# Design review: a nanobody against an Acidobacteriota CHRD domain-containing protein

A lone arginine stands out among the small, hydroxyl-bearing and aliphatic side chains of this site. The target is a CHRD domain-containing protein from an Acidobacteriota bacterium, possibly a single domain of it, and the binder is a nanobody.

Target sequence: MKFPSTMLGFVAAIALSSAAAQAQEPLGPKNNYITVTASPGLVNFALKPSGISPGSAPVSITTTWQIENGAPQVTLYAYFSNPAAALSSVSGGQIPSSKVSGQVGAGPFSPFTGVGPFSAGSSLAIFKQKVKGDKKVTRTDTLDLQIDTAGLNLSPGTYTGVLRIQAQAL

Starting nanobody: QVQLVESGGGLVQPGGSLRLSCAASRSVSSMITVGWYRQAPGKERESVASHILGSSPIYADSVKGRFTISRDNAKNTVYLQMNSLKPEDTAVYYCTTFDMDDEKPSWGQGTQVTVSS

Predicted complex (target, then binder):
Amino acid sequence: MKFPSTMLGFVAAIALSSAAAQAQEPLGPKNNYITVTASPGLVNFALKPSGISPGSAPVSITTTWQIENGAPQVTLYAYFSNPAAALSSVSGGQIPSSKVSGQVGAGPFSPFTGVGPFSAGSSLAIFKQKVKGDKKVTRTDTLDLQIDTAGLNLSPGTYTGVLRIQAQAL
Amino acid sequence: QVQLVESGGGLVQPGGSLRLSCAASRSVSSMITVGWYRQAPGKERESVASHILGSSPIYADSVKGRFTISRDNAKNTVYLQMNSLKPEDTAVYYCTTFDMDDEKPSWGQGTQVTVSS
Repeated sequence: MKFPSTMLGFVAAIALSSAAAQAQEPLGPKNNYITVTASPGLVNFALKPSGISPGSAPVSITTTWQIENGAPQVTLYAYFSNPAAALSSVSGGQIPSSKVSGQVGAGPFSPFTGVGPFSAGSSLAIFKQKVKGDKKVTRTDTLDLQIDTAGLNLSPGTYTGVLRIQAQAL
Repeated sequence: QVQLVESGGGLVQPGGSLRLSCAASRSVSSMITVGWYRQAPGKERESVASHILGSSPIYADSVKGRFTISRDNAKNTVYLQMNSLKPEDTAVYYCTTFDMDDEKPSWGQGTQVTVSS
């Protein structure tokens, strides 16, 4: 189906927002910390009316921690706050998180339907790594995004969402 | 939730120009998407212009080349410059945004633009 000449494009943007949480720090001289950053801060999509559309760039996620006794592992998740509306338009159209997929490194594309960290059914696990020793650790992971509009019957317009990147040391 | 207040509407003759302003209660740099919609009497709301941060603006075909959306980070304001106005541009114009912290769209209350001879 072709769109009328008076319509704007059929586009989406996902902004990346990162945060980290850790278990209560033990008393003592060491500082425990975890940080996460993601780049680029925004991924664009030229949406098909129906079908799979890739994001404009892969997301590079850098996670750094230094943890002395307290957490058995560091985990990294990407998630949407509302599984029913991972992206929305001002006209009221919505794209559920189950229609957004992520590829971690060379792995498969998987939909954002996981239950951690918040049992919401909107997440994708990026990594889980056991804490060993007390030295600073840095790792970088790649996340590619895609959106499948098949079956959604979306109106043309601009669809916007926020993908939260959360590191936890628990 | 971000608050948006439009201004700059008014009565103008065909061929004239107006600049609409949209004052935001938060930094426009946190607004992933900004846009302008309009609604003429008895018509559905229609998108006029949209700007995703870091991308080129997108315009409806009926206004392309005549209207320009922009942001002024220092003033926390979104603009719509309207040139070569036509009677068909007569409508209430609404500023819209998708703010990162709200994670949902917001609308202003609108400003009237009337183009008449």

All structures and binding outcomes here come from computation, not experiment. Numbering runs sequentially along each chain rather than by an antibody scheme.

## CDR2 and CDR3 along the Thr158–Arg164 strand

The first candidate, S50K+I58L, has a large loss as its predicted consequence for complex formation. In the starting nanobody's CDR2, Ser50 hydrogen-bonds to target Thr158, and Ile58 rests against target Leu8 and Val11. The edited binder cannot be placed reliably. A long, charged lysine may fit poorly here, but the two effects cannot be separated. The starting design remains the current lead.

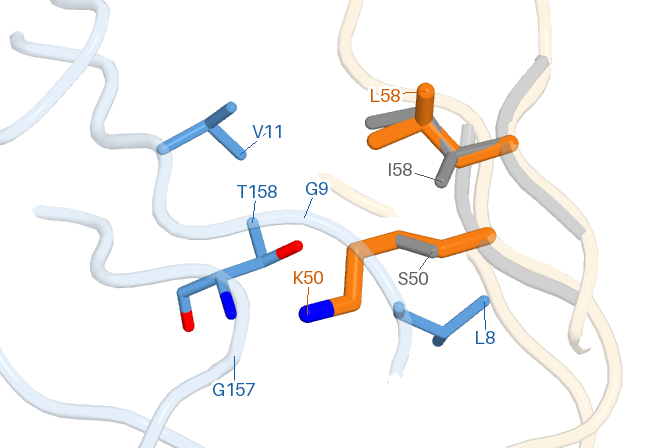
S50K+I58L laid onto the starting pose near target Leu8, Val11 and Thr158, with old side chains gray, new ones orange and target residues blue. Throughout, dashed lines are the polar contacts of just the one model drawn; the text counts only contacts that most of the models share.

As far as binding the target goes, F98T+P105W is predicted to be strongly detrimental. In CDR3, Phe98 lies over target Thr160 and Gly161, while Pro105 meets target Val90. Shrinking one side chain and enlarging the other leaves no dependable model of the complex, and neither edit is kept.

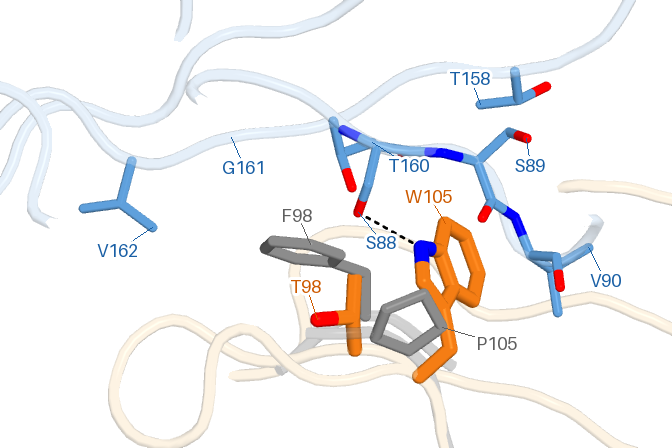
F98T+P105W beside target Val90, Thr160 and Gly161.

Computed against the current lead, F98I alone is sharply negative for binding and is dropped. No convincing bound arrangement emerges, although isoleucine is also hydrophobic. Target Gly161 has no side chain, so a flat ring can plausibly settle against the strand in a way that a branched side chain cannot.

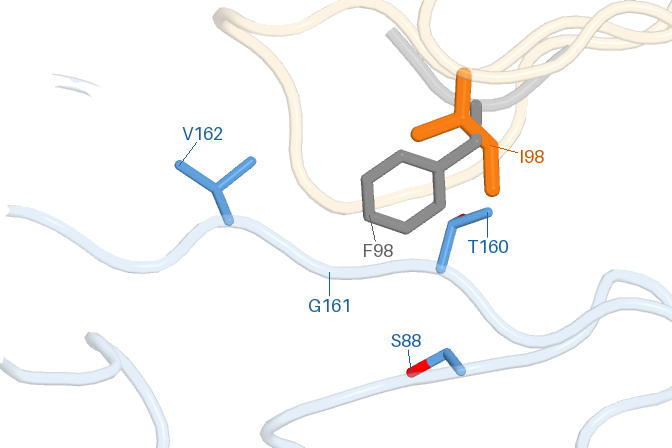
F98I beside target Thr160, Gly161 and Val162.

My read on L53M+I58T is a probable gain in predicted affinity. Binder residue 53 only grazes target Leu42, as leucine or as methionine. Thr58 gives up the isoleucine's packing against target Leu8 and Val11, and binder Ser50 loses its hydrogen bond to target Thr158. These contacts do not explain the gain, and neither edit can be credited alone. Both enter the current lead.

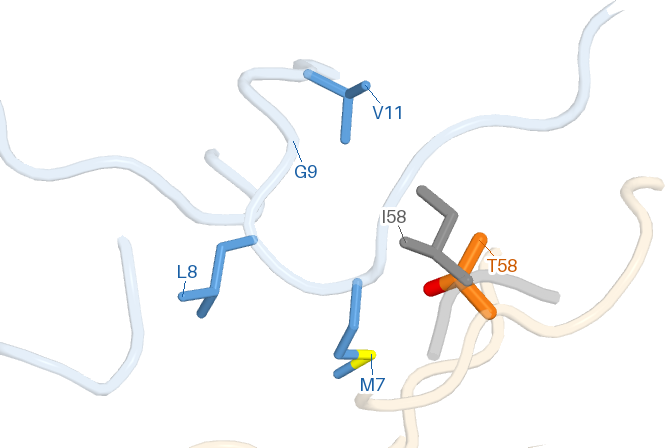
I58T beside target Leu8, Gly9 and Val11.

Relative to the current lead, E103Q is expected to be detrimental to binding. In CDR3, Glu103 hydrogen-bonds to target Ser81, leans on target Val162 and forms a salt bridge with target Arg164. Glutamine, similar in size but neutral, keeps everything except the salt bridge. That suggests the charge pairing itself contributes, and glutamate stays.

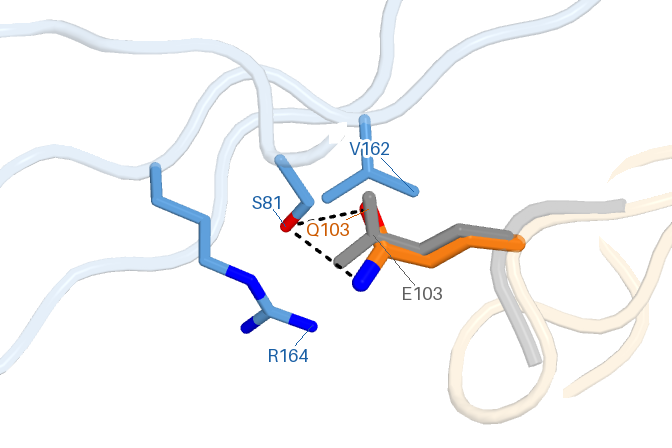
E103Q beside target Ser81, Val162 and Arg164.

Once F98K is in the sequence, modelled affinity is far lower. The ring over target Thr160 and Gly161 gives way to a flexible, charged chain, and the binder's placement becomes uncertain. Lysine presumably covers this flat patch poorly and pays a price for shedding water. Phe98 stays.

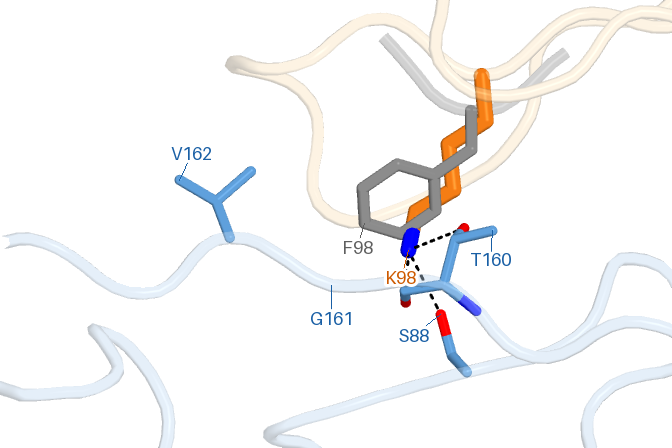
F98K beside target Thr160, Gly161 and Val162.

## The Leu8 and Val90 loops and the strands nearby

For complex formation, the predicted consequence of Y59V is no real difference. Tyr59, in CDR2, has no consistent partner on the target, and valine merely brushes target Leu8. The position appears peripheral, and the edit is not carried forward.

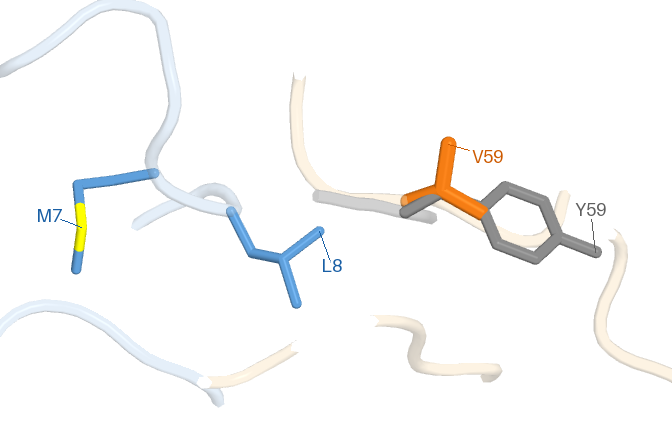
Y59V beside target Met7 and Leu8.

Where binding is concerned, P105R is predicted to be very harmful. Binder Pro105 sits against target Ser88 and Val90 in the current lead, whereas arginine retains only Val90. Binder Thr96 also loses its packing against Val90, binder Trp107 its hydrogen bond to that residue's backbone, and binder Phe98 its contact with target Gly161. The compact, rigid proline seems to keep its neighbours seated, and it is retained.

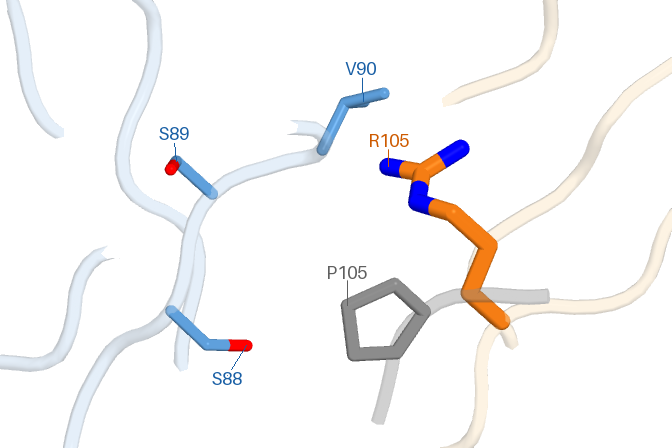
P105R beside target Ser88, Ser89 and Val90.

The computed comparison of Y59F+M100F with the current lead is negative for binding. Binder Phe59 only skims target Leu8. In CDR3, Met100 touches target Val162, and phenylalanine extends that footprint to target Ala15, Leu16 and Ser17. The broader contact does not explain the loss, and the cause is not isolated. Both edits are dropped.

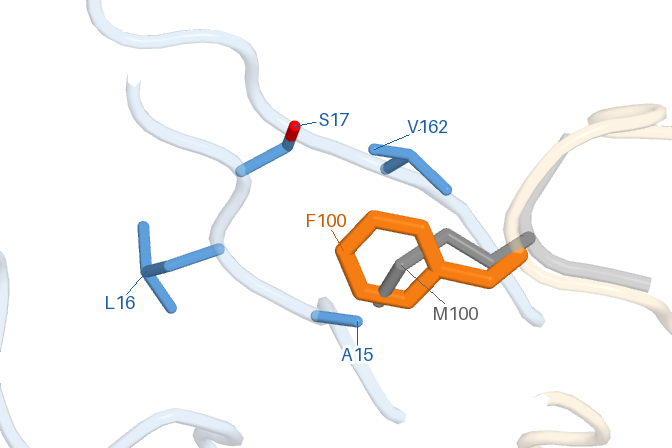
M100F beside target Ala15, Leu16, Ser17 and Val162.

I read F98I+D101N as a probable large loss in predicted affinity. Binder Asp101 has no stable target contact to lose, while Phe98 covers target Thr160 and Gly161. The candidate yields no trustworthy complex and is set aside. F98I behaves this way alone, so it suffices to explain the result, and D101N offers no evident rescue.

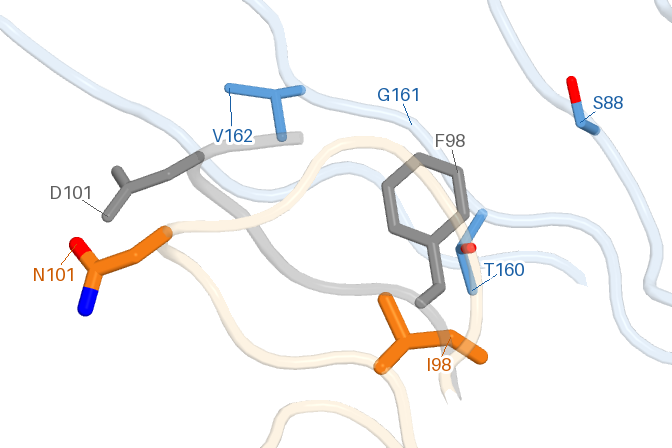
F98I+D101N with target Thr160, Gly161 and Val162.

## Across the face from Leu8 to Arg164

Against the current lead, S50V is expected to benefit binding. Binder Ser50 by now makes only glancing contact with target Thr158, whereas valine fits against both target Leu8 and Thr158. A small nonpolar side chain probably suits the space between the leucine and the threonine's methyl group better than a hydroxyl does. S50V joins the current lead.

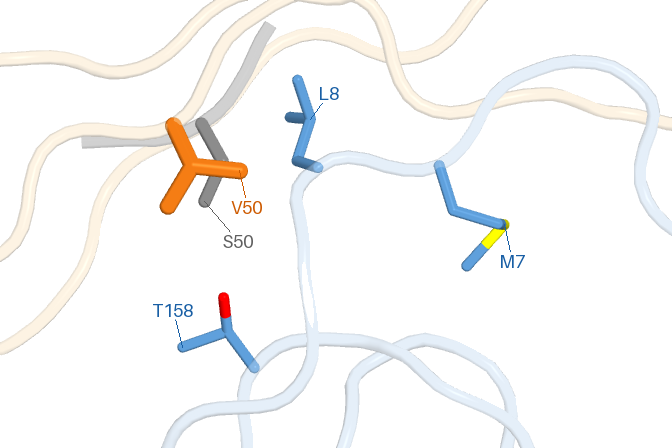
S50V beside target Met7, Leu8 and Thr158.

With Y59K+F98Y in the sequence, predicted affinity is essentially unchanged. Binder residue 59 trades a faint contact with target Leu8 for one with target Met7. Tyr98 covers target Thr160 and Gly161 as phenylalanine does, supporting the inference that this patch calls for an aromatic ring. Neither edit is adopted.

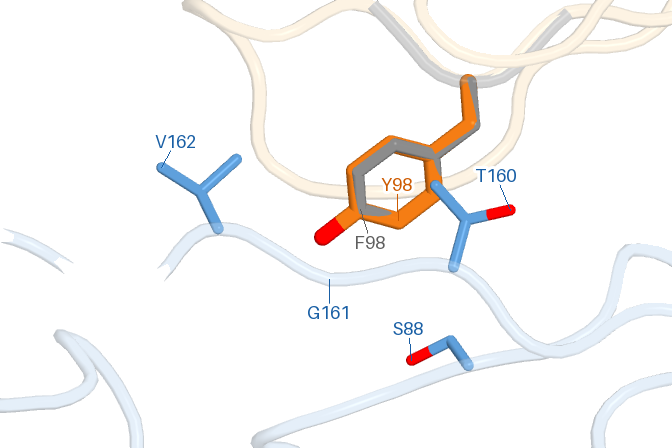
F98Y beside target Thr160, Gly161 and Val162.

The modelled consequence of E103I for complex formation is a large loss. Isoleucine's side chain can supply neither the hydrogen bond to target Ser81 nor the salt bridge to target Arg164, and no reliable binding mode emerges. Glutamine's milder penalty suggests that polarity or shape matters here alongside charge. Glu103 stays.

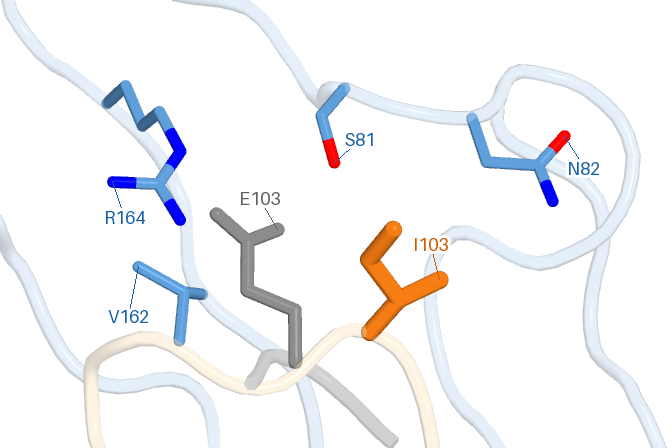
E103I beside target Ser81, Val162 and Arg164.

As far as binding goes, T58S is predicted to be neutral. Either side chain just brushes target Leu8, so the threonine's methyl group seems dispensable. Binder framework residue Glu46 picks up a contact with target Thr6, without evident benefit. The current lead keeps Thr58.

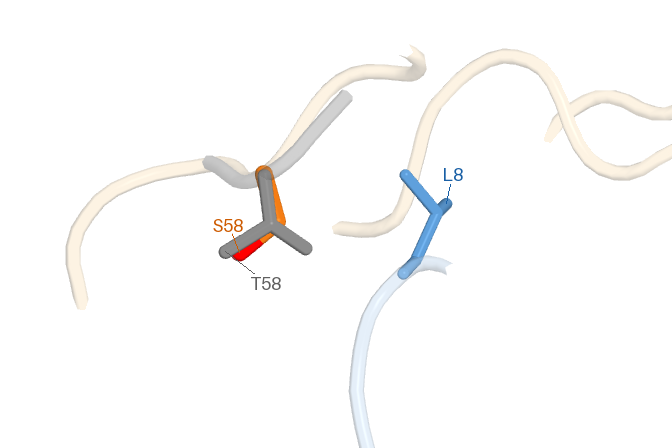
T58S beside target Leu8.

Computed against the current lead, V50S+M100I is negative for binding. Binder Ser50 barely reaches target Leu8 and Thr158, where valine packs. Binder Ile100 keeps the contact with target Val162 and adds a backbone hydrogen bond to target Arg164. Undoing S50V plausibly accounts for the loss, though M100I is never tested alone. Neither edit is kept.

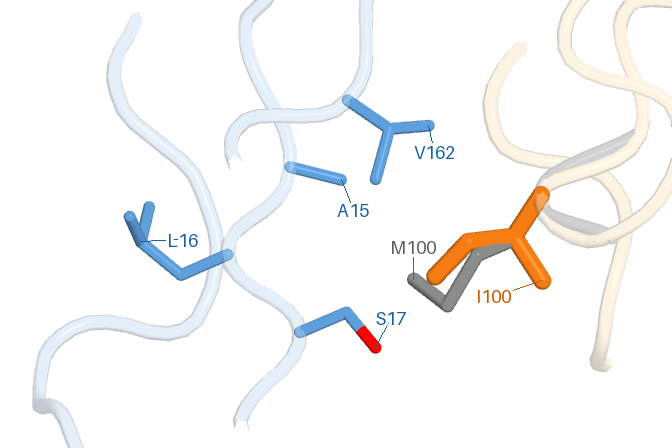
M100I beside target Ala15, Ser17 and Val162.

## The interface as a whole

The best design carries S50V+L53M+I58T. It is predicted to bind far better than the starting nanobody, and its interface is modelled with confidence.

Final nanobody: QVQLVESGGGLVQPGGSLRLSCAASRSVSSMITVGWYRQAPGKERESVAVHIMGSSPTYADSVKGRFTISRDNAKNTVYLQMNSLKPEDTAVYYCTTFDMDDEKPSWGQGTQVTVSS

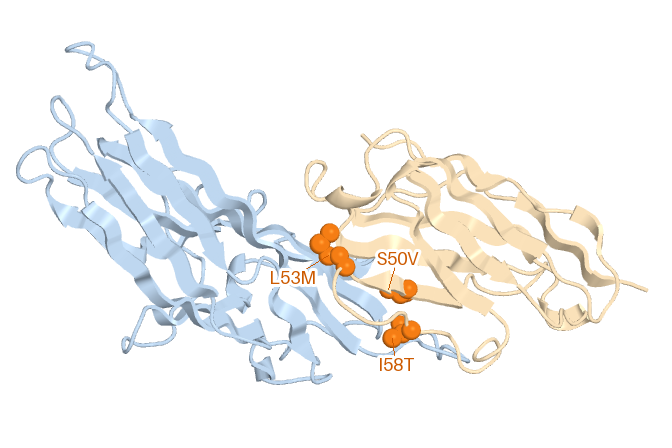
The final complex, with the target pale blue, the binder pale orange and the S50V+L53M+I58T side chains as orange spheres.

The predictions favor a CDR3 with an aromatic ring, phenylalanine or tyrosine, at position 98 over target Thr160 and Gly161. They also favor Glu103 facing target Ser81 and Arg164, and Pro105 gathered with binder Tyr37, Thr96 and Trp107 around target Val90. In CDR2, a small hydrophobic side chain such as Val50 suits target Leu8 and Thr158. Binder Ile32, Thr33 and Ile52 also contact the target's strands, but no candidate tests them.

Binder positions 58 and 59 look more permissive, while extra contacts from position 100 bring no predicted gain in the combinations tried. The modelled results argue against nonaromatic residues at 98, removing the charge at 103, and bulky replacements for Pro105.